Our starting design is a nanobody of 119 residues, modelled with all three CDR loops against a largely helical surface of ATP synthase subunit delta from Acidobacteriota. All structures and binding outcomes here are computational estimates, and none has been measured.

The target: MAPGGNPAGRFKTEEYRIMSMAIASRYAQALADALGPKGDFGQMQKELEDFAGIWRESDDLRQVLVSPTIPVEQKRSVLDIVIQKLGLSLMAGNFLRVLLVNYRMPLLKEVMGAFHKAANDRLGIVEVQVSCAQDLMPEEKEALRKKFAELTGRIVEMKFRREEKLLGGIQARVGSTIYDGSAQGYLDRLRGQLMST

The starting design: QVQLAETGGGLVQPGGARTLSCAASESITNFFSMGWYRQAPGKPRELVAEIIPYLKTKYGDSLKGRFTISRDNAANTVNLQMNNLAPEDTALYYCNALSIRRGRSEDYWGQGTQVTVSS

This is the structural model for those sequences.
Amino acid sequence: MAPGGNPAGRFKTEEYRIMSMAIASRYAQALADALGPKGDFGQMQKELEDFAGIWRESDDLRQVLVSPTIPVEQKRSVLDIVIQKLGLSLMAGNFLRVLLVNYRMPLLKEVMGAFHKAANDRLGIVEVQVSCAQDLMPEEKEALRKKFAELTGRIVEMKFRREEKLLGGIQARVGSTIYDGSAQGYLDRLRGQLMST
Amino acid sequence: QVQLAETGGGLVQPGGARTLSCAASESITNFFSMGWYRQAPGKPRELVAEIIPYLKTKYGDSLKGRFTISRDNAANTVNLQMNNLAPEDTALYYCNALSIRRGRSEDYWGQGTQVTVSS
């Protein structure tokens, strides 16, 4: 939580973000629980992304589903048509309906991010965040993925970010562990191999 | 209030091709989805093709590969290219548009254009 947690104007944005993330996490965990240990988290992620794509592209849909002046029954009717058009599963459709009737549709992006995390936790997937001063070649990205899969003994999901503050180095974060020198050293050896020298 | 007008129907020889066009009284970008349906005598209306911006197009089960739907924003039309036509494709073809506005979803239909494939 941001310092103070107080209602002063300069802190409201961070307090709102923290509360929104907490709310989103509760919905995401509930969805993961409803799917259960044998649920298809990948398919649910795909279905939610299909809806989110339309959500991002249609101003009319967003205005209808979030407007305080439109009765919930009318919002529900519009949502049901979209669910039908997308061919969403009963569970995905019901989840969106729960978000709608609880006035949480504006949090869809946060809910999906939290669900991705919840799904990874349930599937034993480890996220590796790589920050680098330069863009990496596709071959370098795949080499890093293989290295961290070997290092962790787990399935890894790689996320790459350009971070100019690193001044030519790279940093990889795996949970609470940070790898500064070993990732850079590995890249240097790989670049030598690709140059066939 | 929204008007859809189909053109391009008519008599076609087996194996032939034809393009149907649907013009709308307002910008086609204002609709949530647009599509083509057909109805043969004595049969229920069935989906031929549907386009929802952002998503891949959807086709009726037996029509994939022969029919292609596309949007032409410059002409303000949604077009259905039909290839390798057979007598089974004989039907009245309807344009459909779905609007989502002001808490309402509304379907609009054209009057249809007849496509007849001679046997």

Residues are numbered sequentially along each chain, without an antibody numbering scheme. In CDR1, the binder's F32 rests on the target's I54 and V82. In CDR2, E50 forms a salt bridge with target K85, Y54 lies against target E57, and L55 meets target I54 and L86. In CDR3, I100 sits on target L61 and V78. Each trial alters the binder and is compared with the working design, the best so far.

We begin with K58S in CDR2, where the lysine only grazes target K85. The variant's predicted affinity is lower than the starting design's, and we drop it. No reliable binding pose emerges. So faint a contact does little to explain the loss, though serine may be too short to reach the target.

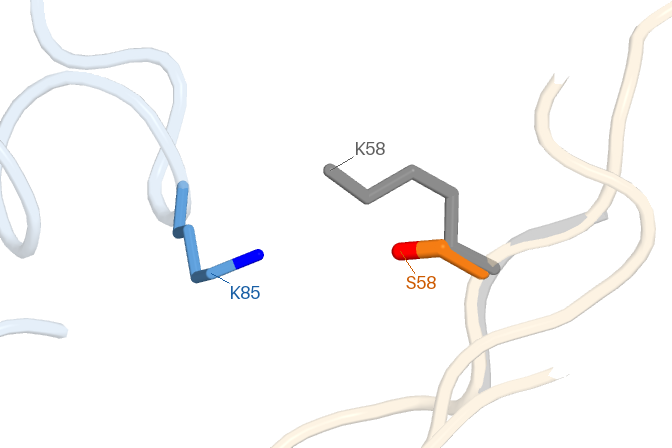
K58S beside target K85, with the old side chain in gray, the new one in orange and target residues in blue. Here and below, any dashes link polar atoms that lie close in one sampled model; the text follows the consensus of the predictions, so the two can differ.

Next comes E50H/I100S, replacing the glutamate paired with target K85 and the isoleucine on target L61 and V78. In a phrase, the prediction is much worse. The variant cannot be placed with confidence. Histidine lacks the negative charge and serine offers little nonpolar surface, so either change could be responsible.

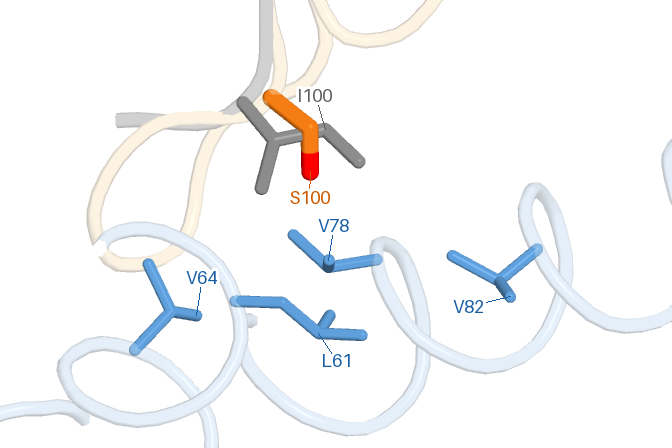
I100S, laid onto the earlier design's pose, with target L61, V64, V78 and V82.

I52D/R102H alters two lightly engaged residues: I52 brushes target I54 and K85, and R102 brushes target V64, I70 and Q74. The pair is predicted to weaken binding greatly. Again there is no dependable pose. Aspartate may be costly to bury beside target I54, but the two changes are not separated.

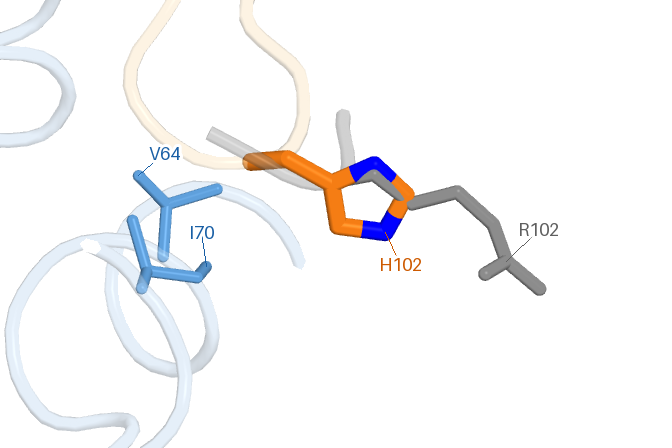
R102H, laid onto the earlier design's pose, near target V64 and I70.

L55R/I100N replaces the leucine on target I54 and L86 along with the isoleucine on target L61 and V78. For this mutant, modelled binding is sharply diminished, and the starting design stays. Its position on the target is uncertain. Both changes bring polar groups to hydrophobic surfaces, which plausibly costs them water without supplying new partners.

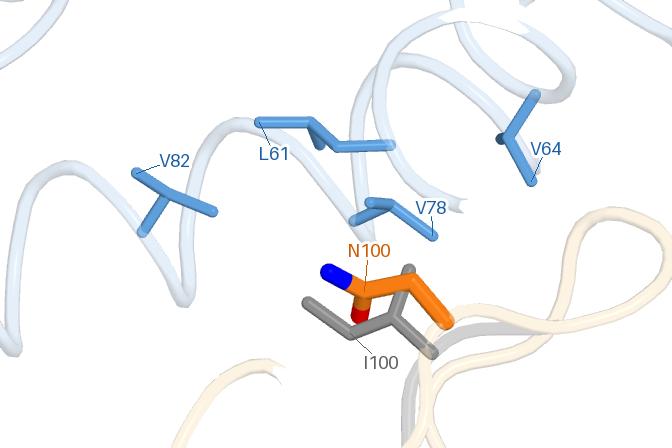
I100N with target L61, V64, V78 and V82.

In CDR3, L98F enlarges a leucine that only just reaches target I81 and K85. With this change, the binder is expected to bind more strongly, and it becomes the working design. F98 lies firmly against both residues, probably because the ring spans a gap that leucine leaves open. Elsewhere, R101 settles against target D60 and the G103 backbone gains a hydrogen bond to target Q74, while L55 loses target L86.

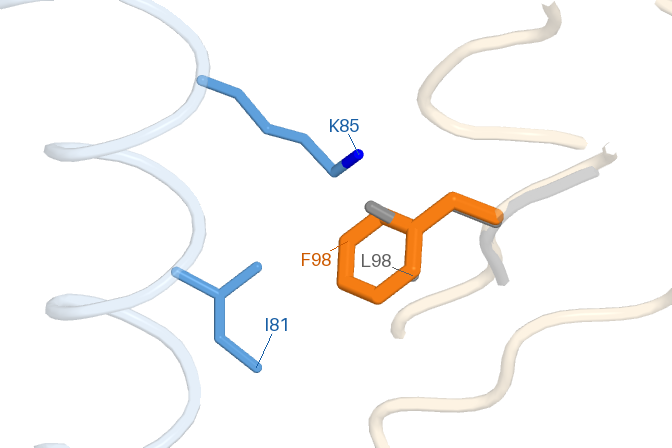
L98F next to target I81 and K85.

I100L rearranges the branching of a side chain that now touches target D60, L61 and V78. Predicted affinity appears about the same, so we keep isoleucine. Leucine holds L61 and V78 but lets go of D60, and the binder's K58 gains a hydrogen bond to the backbone of target Q84. The patch seems to accept either shape at this size.

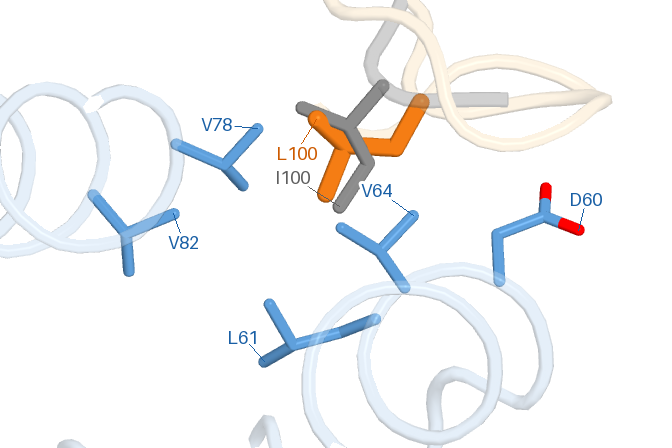
I100L among target D60, L61, V64, V78 and V82.

E50W/R104S replaces the partner of target K85 and a CDR3 arginine that skims target Q74. Summed up, the forecast is far worse. No convincing pose is found. The lost salt bridge is a natural suspect, although this pair alone cannot establish that.

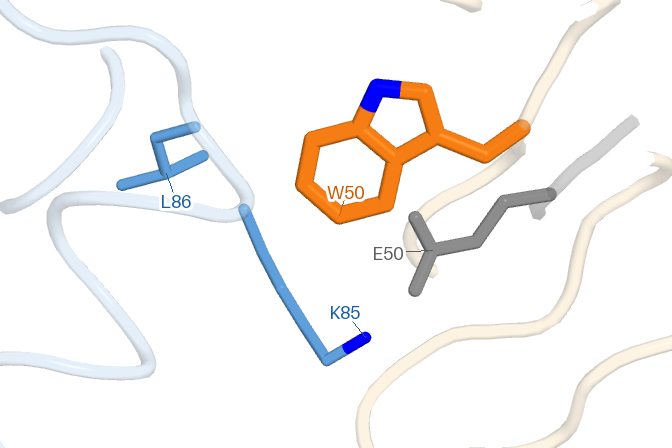
E50W, from the double change, with target K85 and L86.

Now take E50W by itself, at that same salt bridge to target K85. The calculation predicts a large loss of binding, and the working design stands. The pose is again unresolved, so E50W is enough to do the damage without R104S. Tryptophan is bulky and cannot balance the lysine's charge.

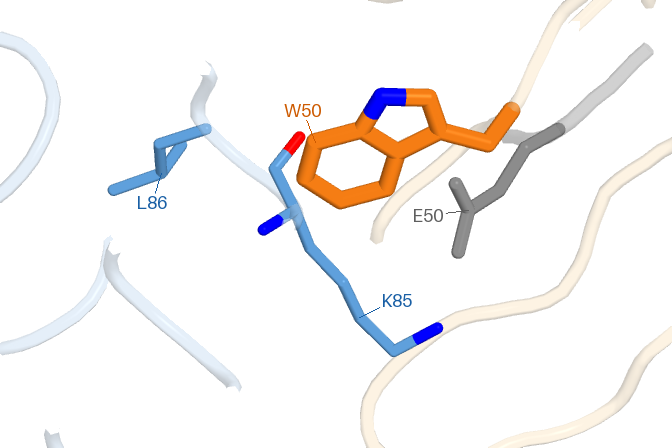
The single change E50W with target K85 and L86.

N30Q/R102W changes a CDR1 asparagine that grazes target D60 and the arginine lightly touching target V64, I70 and Q74. Modelled binding is roughly preserved, and neither change is adopted. Q30 and W102 keep those faint contacts, with the tryptophan also brushing target Q63. A large ring presumably adds little unless it can settle against something.

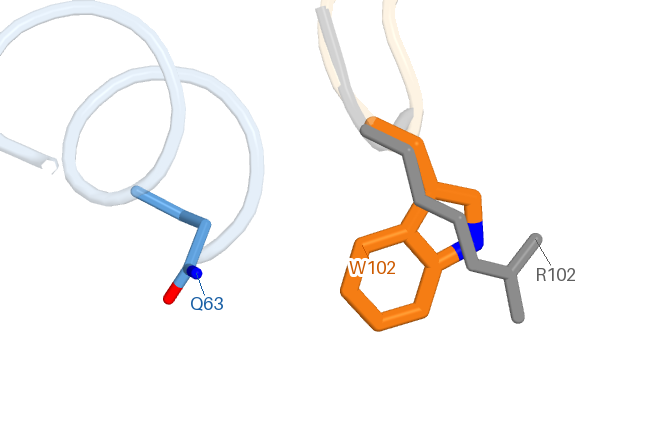
R102W near target Q63.

Y54K/I100L replaces the tyrosine on target E57 and the isoleucine on target D60, L61 and V78. Changed this way, the binder is predicted to bind more strongly, and both changes enter the working design. K54 finds no steady partner, while L100 keeps target L61 and V78. The binder's F32 gains target S58 and L61, and E50 presses closer to target K85; L55 loses target D50 and R101 loses target D60. Since I100L alone was neutral, the gain may come from Y54K or from the combination, perhaps through a small resettling of the interface.

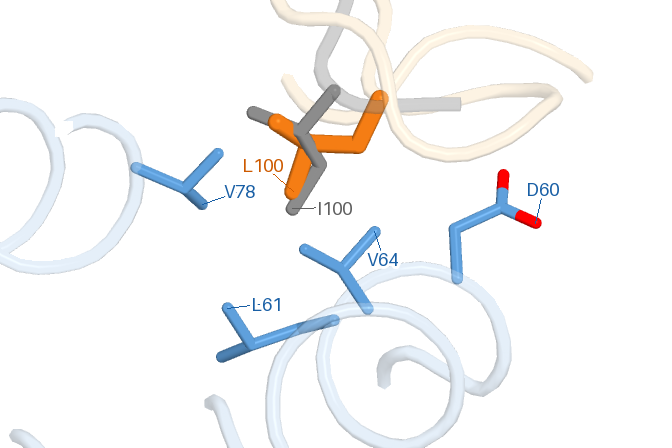
I100L, made together with Y54K, among target D60, L61, V64 and V78.

E50A/L100V shortens the glutamate that both leans on and pairs with target K85, and the leucine on target L61 and V78. Computed affinity comes out far below the working design's. No trustworthy pose remains. Losing the charge could account for this, so we cannot judge valine on its own.

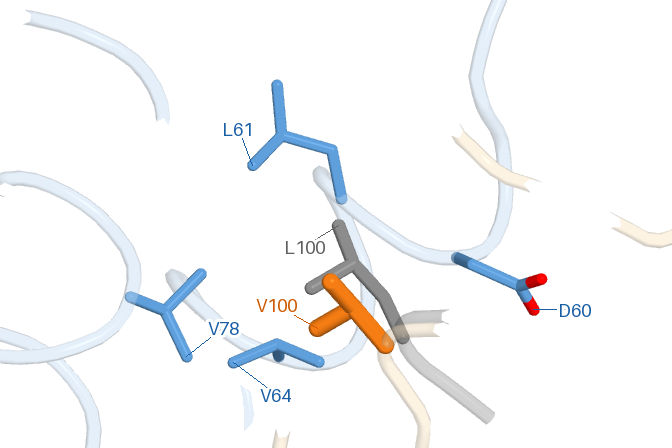
L100V, laid onto the earlier design's pose, with target D60, L61, V64 and V78.

F32L replaces the ring that spreads across target I54, S58, L61, V82 and K85. In a word, the prediction is worse, and phenylalanine stays. Of those partners, leucine retains only I54. The binder's I52 gains target K85, but E50 fits less closely against that lysine and K58 loses its bond to target Q84. Hydrophobicity alone seems insufficient here; the site probably needs the ring's breadth.

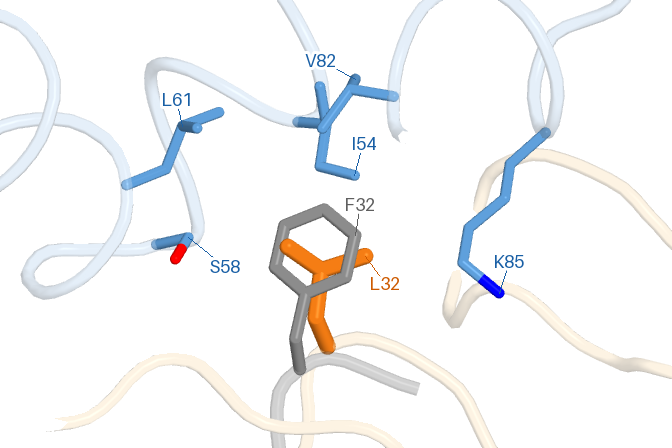
F32L with target I54, S58, L61, V82 and K85.

E50S puts a small polar residue in place of the glutamate paired with target K85. It is predicted to weaken binding severely and is set aside. The model finds no secure placement. With small serine and large tryptophan each costly alone, the likeliest common cause is the missing negative charge.

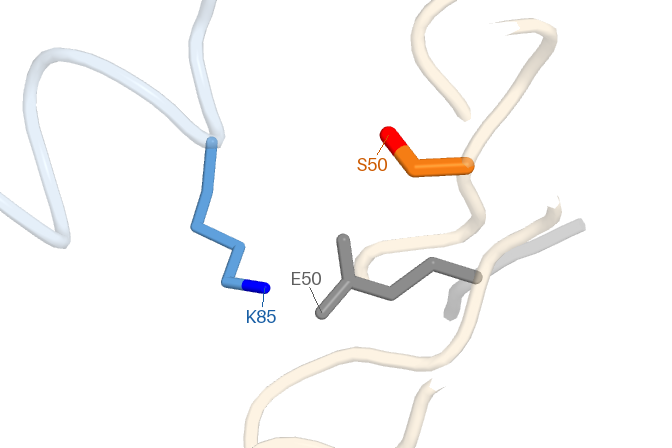
E50S beside target K85.

G103V adds a side chain to the CDR3 glycine whose backbone hydrogen-bonds to target Q74. The mutant's expected binding is greatly diminished, so glycine stays. Valine keeps that bond and even adds contact with target V64 and I70, while the binder's F32 loses target L61. The local contacts do not explain so large a drop. Perhaps the loop needs glycine's backbone freedom to seat the rest of the interface.

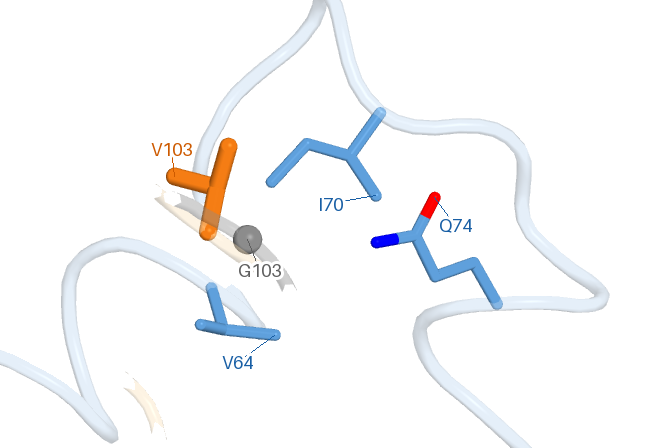
G103V with target V64, I70 and Q74.

P53L changes a CDR2 proline that has no consistent contact with the target. With this change, the nanobody is expected to bind more tightly, and we carry it forward. L53 lies against target I54 and E57, and neighbouring I52 now rests on target K85. Leucine probably reaches helix surface that proline leaves uncovered, and removing proline may also relax the loop.

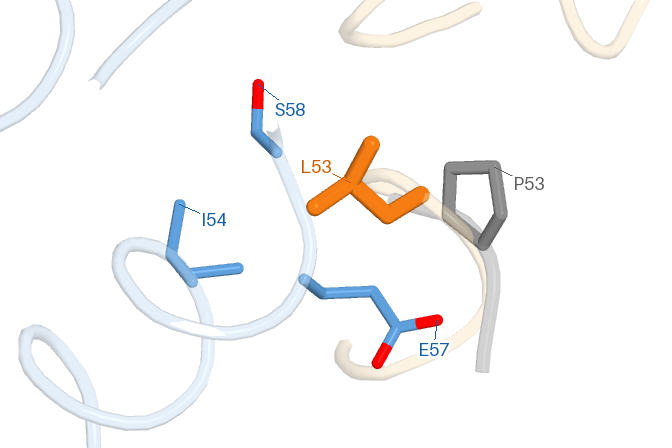
P53L with target I54, E57 and S58.

K54Y restores the original tyrosine where lysine now just brushes target E57. Predicted affinity seems essentially unchanged, and we keep lysine. Y54 forms a hydrogen bond to E57, which may merely replace bonds to water. With L53 present, then, lysine has no clear advantage, a reason for caution in crediting it with the earlier gain.

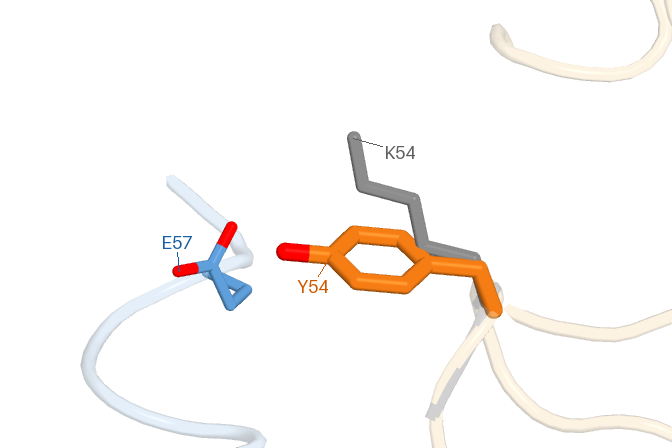
K54Y beside target E57.

R102G removes an arginine side chain that by now has no lasting target contact. The predicted verdict is neutral, and arginine stays. Glycine makes no steady contact either. This position appears to contribute little, in keeping with its tolerance of tryptophan.

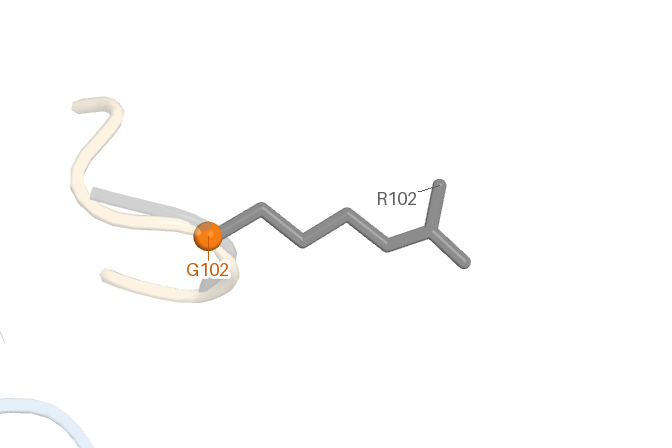
R102G, with no target residue close enough to be drawn.

L100T replaces the leucine on target L61 and V78. The computation predicts weaker binding, and leucine is retained. Threonine keeps V78 but loses L61, and the binder's F32 loses target S58 and L61 too. A shorter, partly polar side chain likely covers too little of the patch, and L100 may also help seat F32.

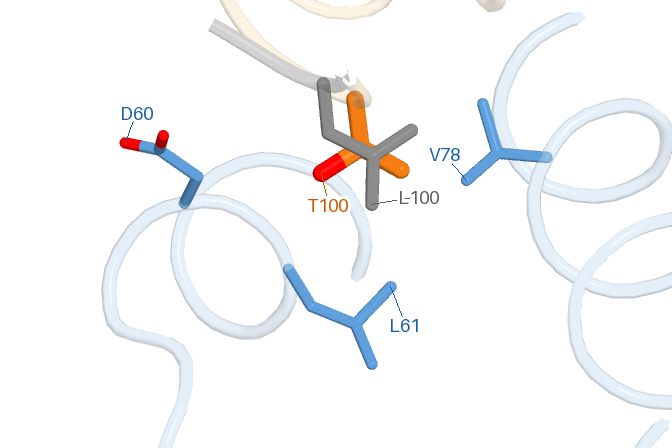
L100T with target D60, L61 and V78.

The best design overall is P53L/Y54K/L98F/I100L. It is predicted to bind far better than the starting design, although its modelled interface carries only moderate confidence.

Its sequence: QVQLAETGGGLVQPGGARTLSCAASESITNFFSMGWYRQAPGKPRELVAEIILKLKTKYGDSLKGRFTISRDNAANTVNLQMNNLAPEDTALYYCNAFSLRRGRSEDYWGQGTQVTVSS

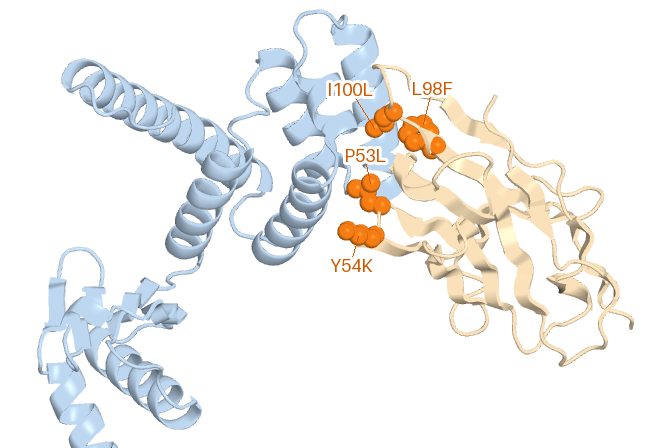
The whole final complex, with the target in pale blue, the binder in pale orange and the side chains that differ from the start as orange spheres.

For this target, the predictions favor broad hydrophobic cover on the helices and close attention to target K85. The binder's glutamate at 50 supplies that lysine's countercharge, S33 hydrogen-bonds to it, and F32, I52 and F98 lie against it. Phenylalanine is preferred to leucine both at 32, over target I54, S58, L61 and V82, and at 98, over target I81. Position 100 suits leucine or isoleucine on target L61 and V78, and leucines at 53 and 55 cover target I54 and E57.

Around this core, the predictions favor keeping the binder's K58, bonded to the backbone of target Q84, and G103, whose backbone bonds to target Q74. The binder's K56 pairs with target D50 and rests on target L86, but also sits near the like charge of target K46; no trial tests it. Binder positions 54 and 102 look more permissive.

The predictions argue against removing the charge at 50, shrinking the ring at 32, shortening K58, putting small polar residues at 100, or placing valine at 103. Charged residues at 52 and 55 are also suspect, though they appear only in paired changes. An added contact seems to help only when the central ones hold.